Scientist: The target is a bacterial BON domain-containing protein: MSQHTLPEQYIIRVEGHLSASWSEWFEGMMITQTESGETILQGSVEDQAALHGLLAKIRDLNLTIVSVARVKADPPTVLGEQP

The starting minibinder is: PIVITPRVLRTLGRALTVTYRRSGIDAAVEVYLQMRRRAASAEGRRAVHRVMERFLRRVRREAAAQ

Co-folded model of the target and the binder:
């Protein structure tokens, strides 16, 4: 409806692996897994209520949140995961 | 691994339903298998399995009613 703020990208890191099959439960967030044993949920979040809903879903599965970060820069480029 | 509580089980049941509706049975099975693998105890793993059994019974009932 209105766009009073720039699109807000969030990166949420949790311990453990979740497959991309969980994306629909997590509101379409992009889900990537790292070899270090973490999962990254990344995507646009409309407002604070939507963010709280995502965090609640993470807590409801007893997942440990490592970090929550808001990103105001452009979406990550393909070169961001160099070896 | 994660501790399987009643809240986790309720959340899993809802996630299975959403995933099945949006992405089909193969995706829902993968959600179940990953949660089973992450269960911290044998008791938790069995509880996760019971959620999947209930979900599959509902799917079969809905298919039979079509």
């Amino acid at each position: 409806m209105s766009q009073h703020t720039l699109p807000e990208q969030y990166i949420i890191r949790v311990e453990g692996h979740l497959s991309a099959s969980w994306s629909e439960w997590f509101e379409g967030m992009m889900i990537t897994q790292t070899e270090s044993g973490e999962t990254i949920l990344q995507g646009s979040v409309e407002d604070q209520a939507a963010l709280h809903g995502l965090l609640a879903k993470i807590r409801d599965l007893n997942l440990t949140i490592v970090s929550v970060a808001r990103v105001k820069a452009d979406p990550p480029t393909v070169l961001g995961e160099q070896p | 691994p994660i501790v399987i509580t009643p809240r986790v089980l309720r959340t899993l049941g809802r996630a299975l339903t959403v995933t099945y509706r949006r992405s089909g049975i193969d995706a829902a099975v993968e959600v179940y298998l990953q949660m089973r693998r992450r269960a911290a105890s044998a008791e938790g793993r069995r509880a996760v399995h019971r959620v999947m059994e209930r979900f599959l019974r509902r799917v079969r009932r809905e298919a039979a009613a079509q």

All structures and binding outcomes here come from prediction, not measurement.

The first trial is T11I+R22N. In the binder's first helix, Thr11 rests against target Trp25, Asp60 and Leu61, and Arg22 against target Glu24. What affinity change is expected?

Colleague: A large decrease, with no reliable binding arrangement. Isoleucine may crowd the threonine's site, or the shorter asparagine may miss Glu24, but their effects can't be separated.

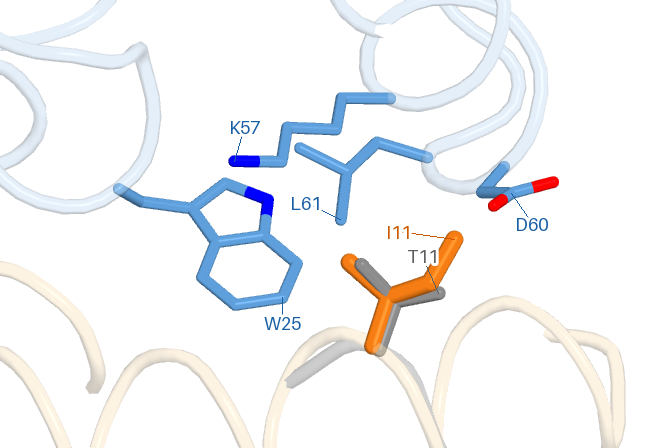
T11I overlaid on the parent's pose, with the old side chain gray, the new one orange, and target Trp25, Lys57, Asp60 and Leu61 blue. These views use one predicted model apiece and draw its polar contacts as dashes; a bond that most other predictions lack is treated as absent in the text.

Scientist: Binder Val18, also in the first helix, touches target Glu24 and Trp25. After V18Y, is binding more or less avid?

Colleague: Far more avid, the predictions suggest. Tyrosine meets the same residues, and binder Ile2 gains contact with target Leu63. The aromatic ring probably covers Trp25 more broadly than valine does. This becomes the parent.

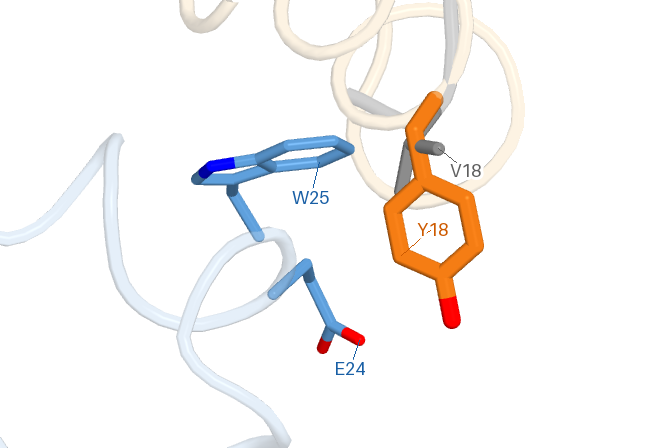
V18Y beside target Glu24 and Trp25.

Scientist: Does Y18W, enlarging that ring against target Glu24 and Trp25, tend to improve or spoil binding?

Colleague: Neither, as modelled. Tryptophan keeps both contacts and adds a hydrogen bond to the Glu24 backbone, but tyrosine may already cover the useful surface. The parent keeps Tyr18.

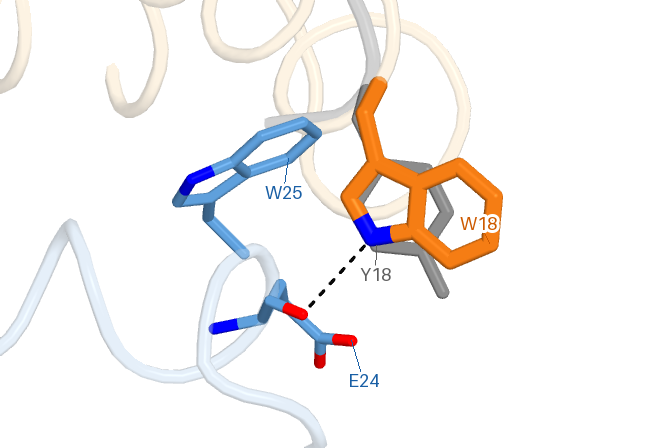
Y18W beside target Glu24 and Trp25.

Scientist: Binder Leu12, in the first helix, only grazes target Trp22. Is L12P beneficial, detrimental or neutral?

Colleague: Strongly detrimental in the prediction, which finds no convincing complex. Proline lacks the backbone hydrogen bond donor a helix needs, so it probably distorts this binding helix.

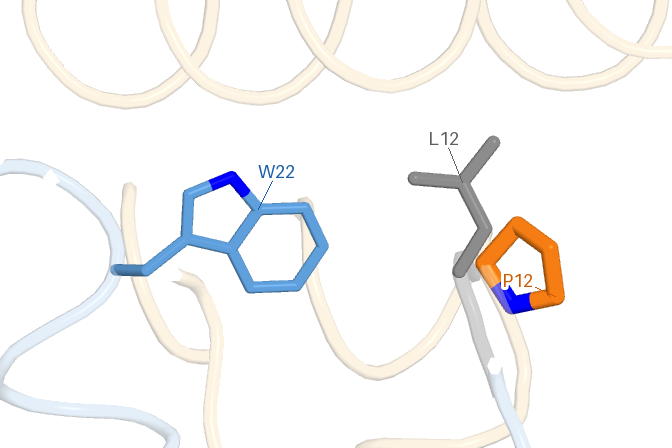
L12P overlaid on the parent's pose, near target Trp22.

Scientist: L12G+R22Q replaces that leucine and binder Arg22, which now forms a salt bridge with target Glu24. How should affinity change?

Colleague: It is predicted to fall steeply, leaving the binder's placement uncertain. Glycine may loosen the helix, while glutamine gives up the charge pairing. Either could be responsible.

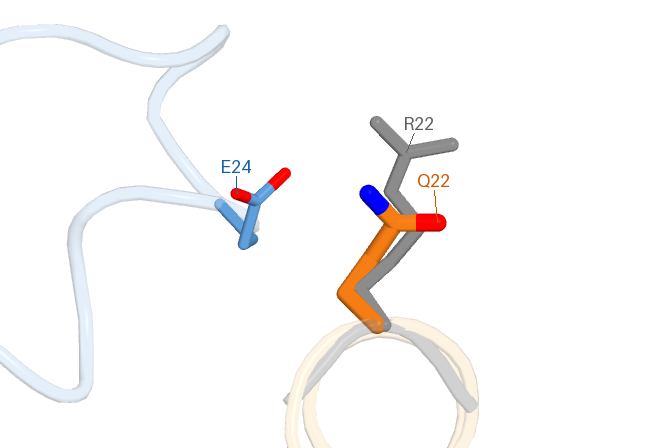
R22Q overlaid on the parent's pose, near target Glu24.

Scientist: T11Q changes only the threonine against target Trp25, Asp60 and Leu61. Does the binder hold more or less tightly?

Colleague: Much less tightly, by prediction, and no dependable pose emerges. This site seems to suit a compact residue, with too little room for a long polar one.

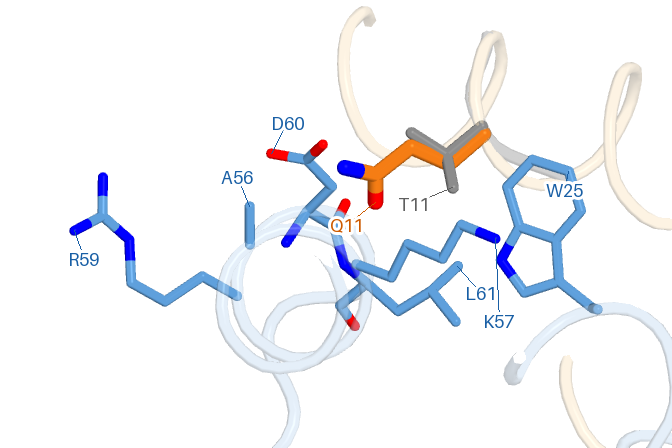
T11Q overlaid on the parent's pose, with target residues including Trp25, Asp60 and Leu61.

Scientist: T11I+Q34E alters that threonine and second-helix Gln34, which hydrogen-bonds to target His17 and touches target Leu18 and Ser19. Does the pair help or hurt?

Colleague: It hurts predicted binding badly, and the new contacts can't be trusted. Both variants containing T11I fare poorly, which casts suspicion on isoleucine without isolating it.

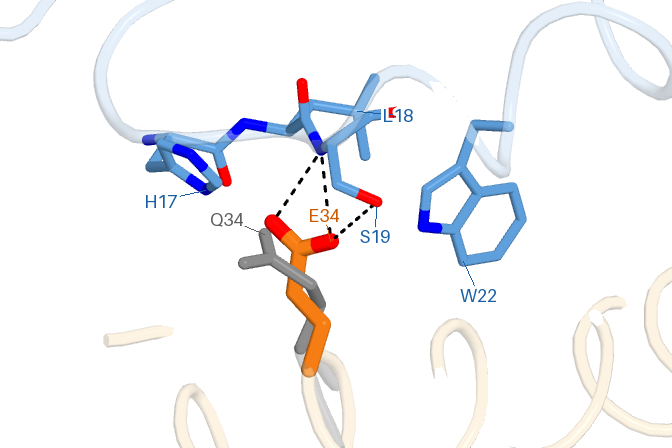
Q34E near target His17, Leu18, Ser19 and Trp22.

Scientist: Q34A trims away the glutamine that meets target His17, Leu18 and Ser19. Which label fits?

Colleague: Neutral, as computed, so the parent stays. Alanine only brushes target Ser19, Ser21 and Trp22. Binder Leu12 settles against target Trp22, while binder Ser23 and the Glu30 backbone hydrogen-bond to target Glu24 and Ser21, respectively. Binder Val31 loses target Ser21, and binder Arg38 loses target Gly16. These shifts may cancel out.

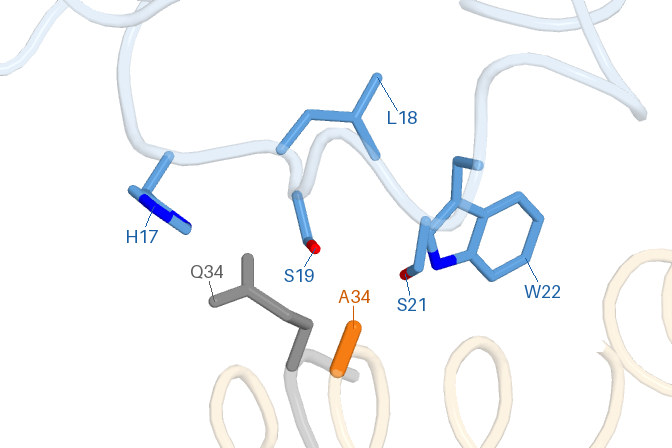
Q34A near target His17, Leu18, Ser19, Ser21 and Trp22.

Scientist: Binder Thr5, in the opening loop, scarcely reaches target Asn62. What is the expected affinity change for T5F?

Colleague: A large decrease. Phenylalanine makes the same marginal contact, so the contacts don't explain the loss.

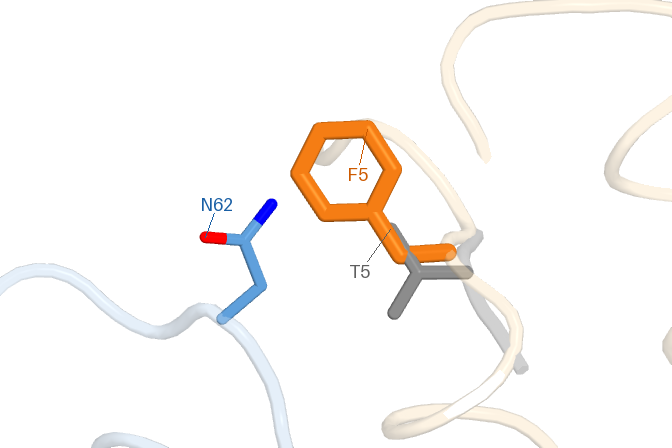
T5F near target Asn62.

Scientist: Y18R+R22M replaces the tyrosine against target Glu24 and Trp25 and the arginine paired with Glu24. Is binding stronger or weaker?

Colleague: Far weaker in the prediction, with no well-defined complex. Losing the aromatic ring, the original salt bridge or both may be the cause. A positive charge at binder position 18 apparently doesn't compensate.

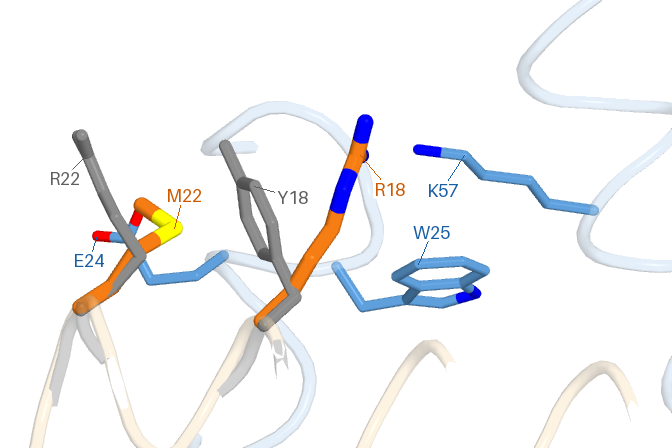
Y18R+R22M overlaid on the parent's pose, near target Glu24, Trp25 and Lys57.

Scientist: Ala15, in the binder's first helix, nestles against target Trp22 and Trp25. Val31, in its second, meets target Ser21 and Trp22. Does A15W+V31T improve or spoil binding?

Colleague: It is predicted to spoil it severely, with no credible fit. Tryptophan may be too bulky for alanine's space, and threonine brings a hydroxyl to a largely nonpolar contact.

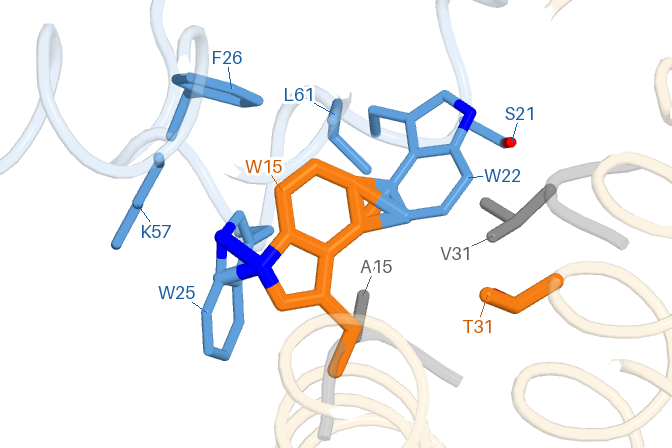
A15W+V31T with target residues including Ser21, Trp22 and Trp25.

Scientist: A15Q+S23K changes the same alanine and first-helix Ser23, which skims target Glu24. Beneficial, detrimental or neutral?

Colleague: Heavily detrimental, as modelled, and the binding position is unresolved. Crowding at the target's tryptophans would fit both Ala15 replacements, though each comes with another swap.

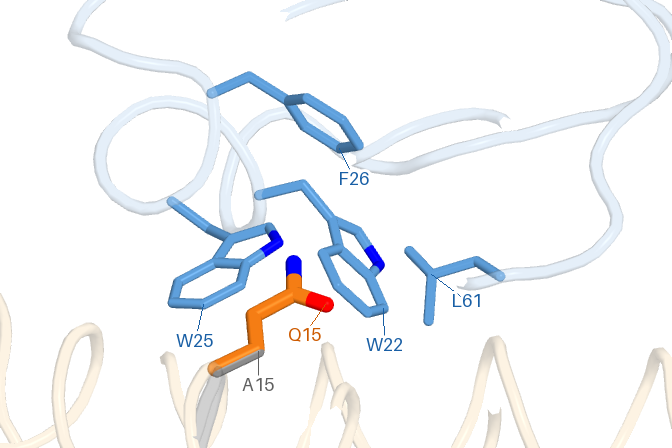
A15Q overlaid on the parent's pose, near target Trp22, Trp25, Phe26 and Leu61.

Scientist: Glu30, in the binder's second helix, lightly touches target Ser19 and Ser21. What should E30L do to affinity?

Colleague: A decrease is expected. Leucine rests on Ser21, but binder Gln34 loses target Leu18, and binder Arg38 loses target Gly16. The local gain may cost better packing farther along the helix.

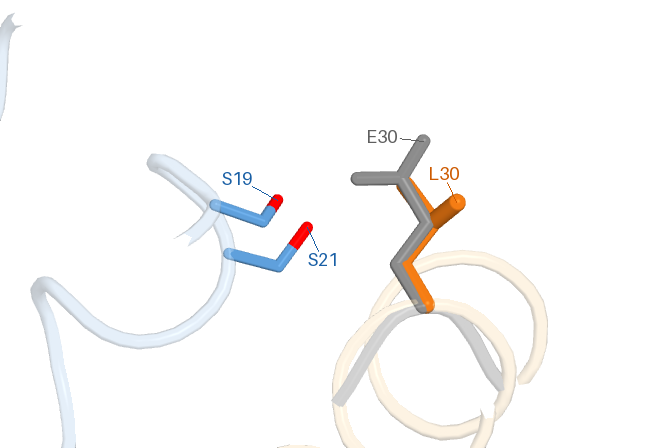
E30L near target Ser19 and Ser21.

Scientist: Binder Val8, early in the first helix, lies against target Leu61 and Asn62. After V8T, is binding more or less avid?

Colleague: Less avid, the prediction suggests. Threonine still touches Leu61 and adds hydrogen bonds to target Asn62 and the target Asp60 backbone. These may not repay the cost of stripping water from its hydroxyl.

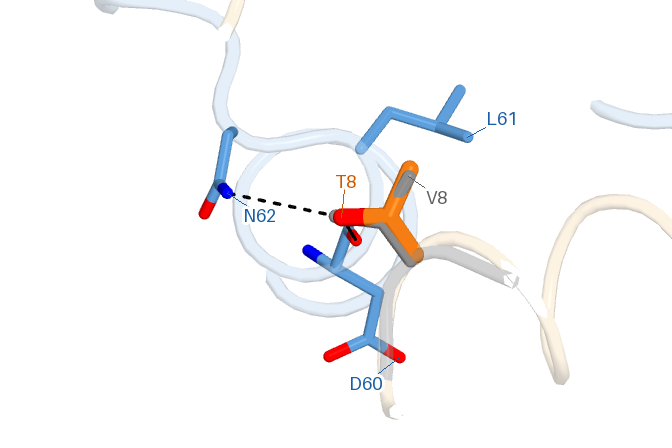
V8T near target Asp60, Leu61 and Asn62.

Scientist: The backbone of binder Val3, in the opening loop, hydrogen-bonds to target Asn62, and binder Tyr18 covers target Glu24 and Trp25. Does V3E+Y18V help or hurt?

Colleague: It greatly hurts computed binding, although those contacts persist. Undoing the earlier tyrosine gain could explain it in this parent, but the new negative charge may contribute.

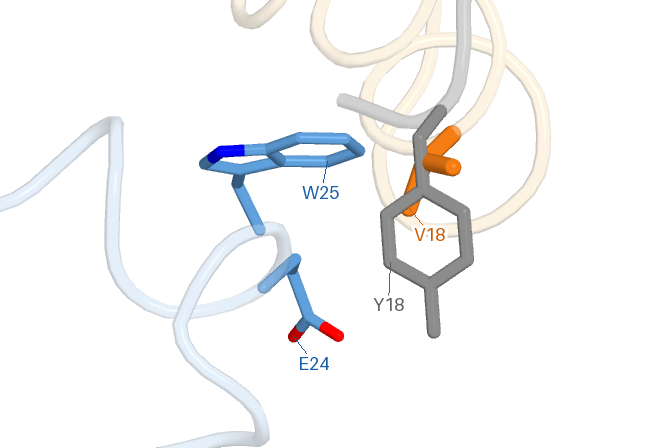
Y18V beside target Glu24 and Trp25.

Scientist: In the binder's second helix, Gln34 meets target His17, Leu18 and Ser19, while Arg38 touches target Gly16 and hydrogen-bonds to the target Glu15 backbone. How would you label Q34D+R38M?

Colleague: Strongly beneficial, by prediction. Aspartate sits against target Leu18 and Trp22, hydrogen-bonding to Trp22 and to both the backbone and side chain of target Ser19. Methionine contacts target Gly16, Leu18 and Leu63. A short hydrogen bond acceptor and a flexible nonpolar chain seem to suit this mixed patch, though neither can be credited alone. Both join Tyr18 in the new parent.

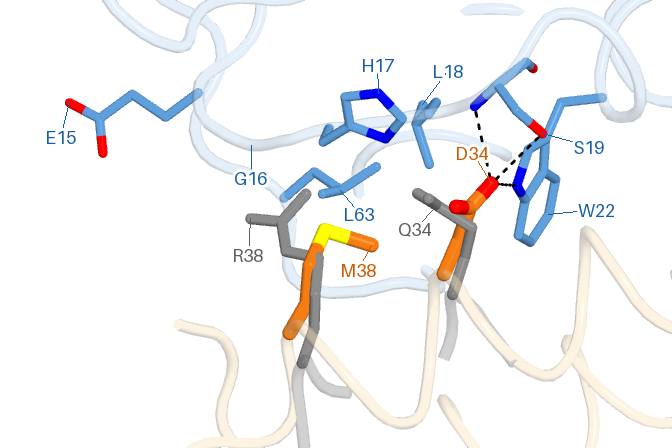
Q34D+R38M with target residues including Gly16, Leu18, Ser19, Trp22 and Leu63.

Scientist: Binder Arg14, in the first helix, leans on target Trp25. What affinity change is expected from R14I?

Colleague: None to speak of. Isoleucine also meets Trp25, though binder Ala15 loses contact with target Trp22. Nonpolar contact may be enough here, without the charge. The parent keeps Arg14.

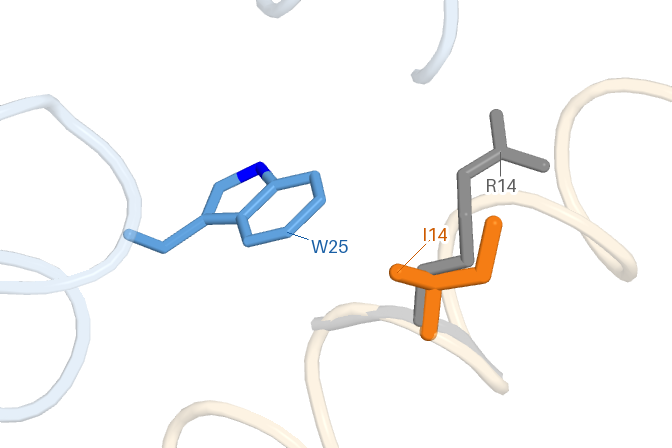
R14I beside target Trp25.

Scientist: V3P+Y18V changes the loop valine whose backbone bonds to target Asn62, and the tyrosine against target Glu24 and Trp25. Is binding tighter or looser?

Colleague: Apparently neither, as predicted binding looks about the same and the parent stays. Those contacts survive, while binder Asp34 loses target Leu18 and binder Met38 loses target Gly16. Proline might compensate by stiffening the loop, or the revised second helix might make tyrosine less necessary.

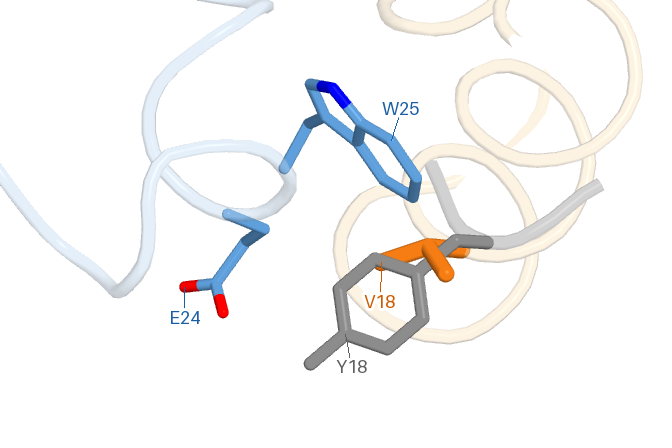
Y18V near target Glu24 and Trp25.

Scientist: Which design is best overall?

Colleague: The one carrying V18Y+Q34D+R38M, with a confidently modelled interface and far better predicted binding than the start: PIVITPRVLRTLGRALTYTYRRSGIDAAVEVYLDMRRMAASAEGRRAVHRVMERFLRRVRREAAAQ

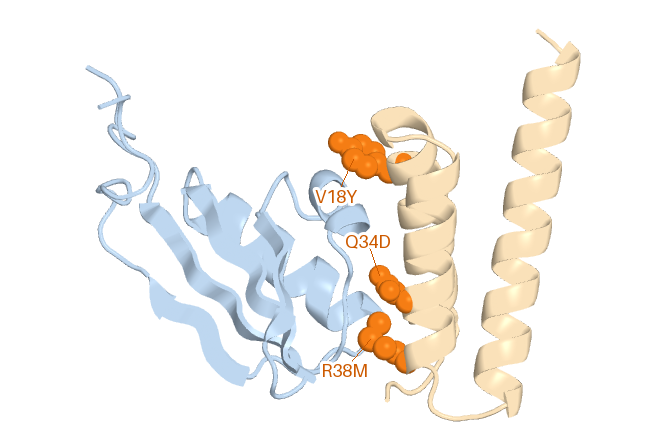
The final complex, with the target pale blue, the binder pale orange and the side chains changed by V18Y+Q34D+R38M as orange spheres.

Scientist: What does this target want from a binder?

Colleague: The predictions favor close packing around target Trp22, Trp25 and Leu61. The binder's first helix supplies nonpolar Val8, compact Thr11 and small Ala15, with arginine or isoleucine at 14. Tyrosine or tryptophan suits position 18, although valine is tolerated alongside Pro3, Asp34 and Met38. Binder Arg7 and Arg22 form salt bridges with target Asp60 and Glu24, and the backbone at binder position 3 holds target Asn62.

On the binder's second helix, they favor Asp34 and Met38 together, giving hydrogen bonds to target Ser19 and Trp22 and nonpolar contact with target Leu18 and Leu63. Binder Val31 and Met35 add packing against target Trp22.

They disfavor proline at binder position 12, glutamine at 11, threonine at 8, phenylalanine at 5 and leucine at 30. Bulk at 15 and losing Arg22 look risky, on evidence from paired swaps only. An extra hydrogen bond does not by itself ensure better predicted binding.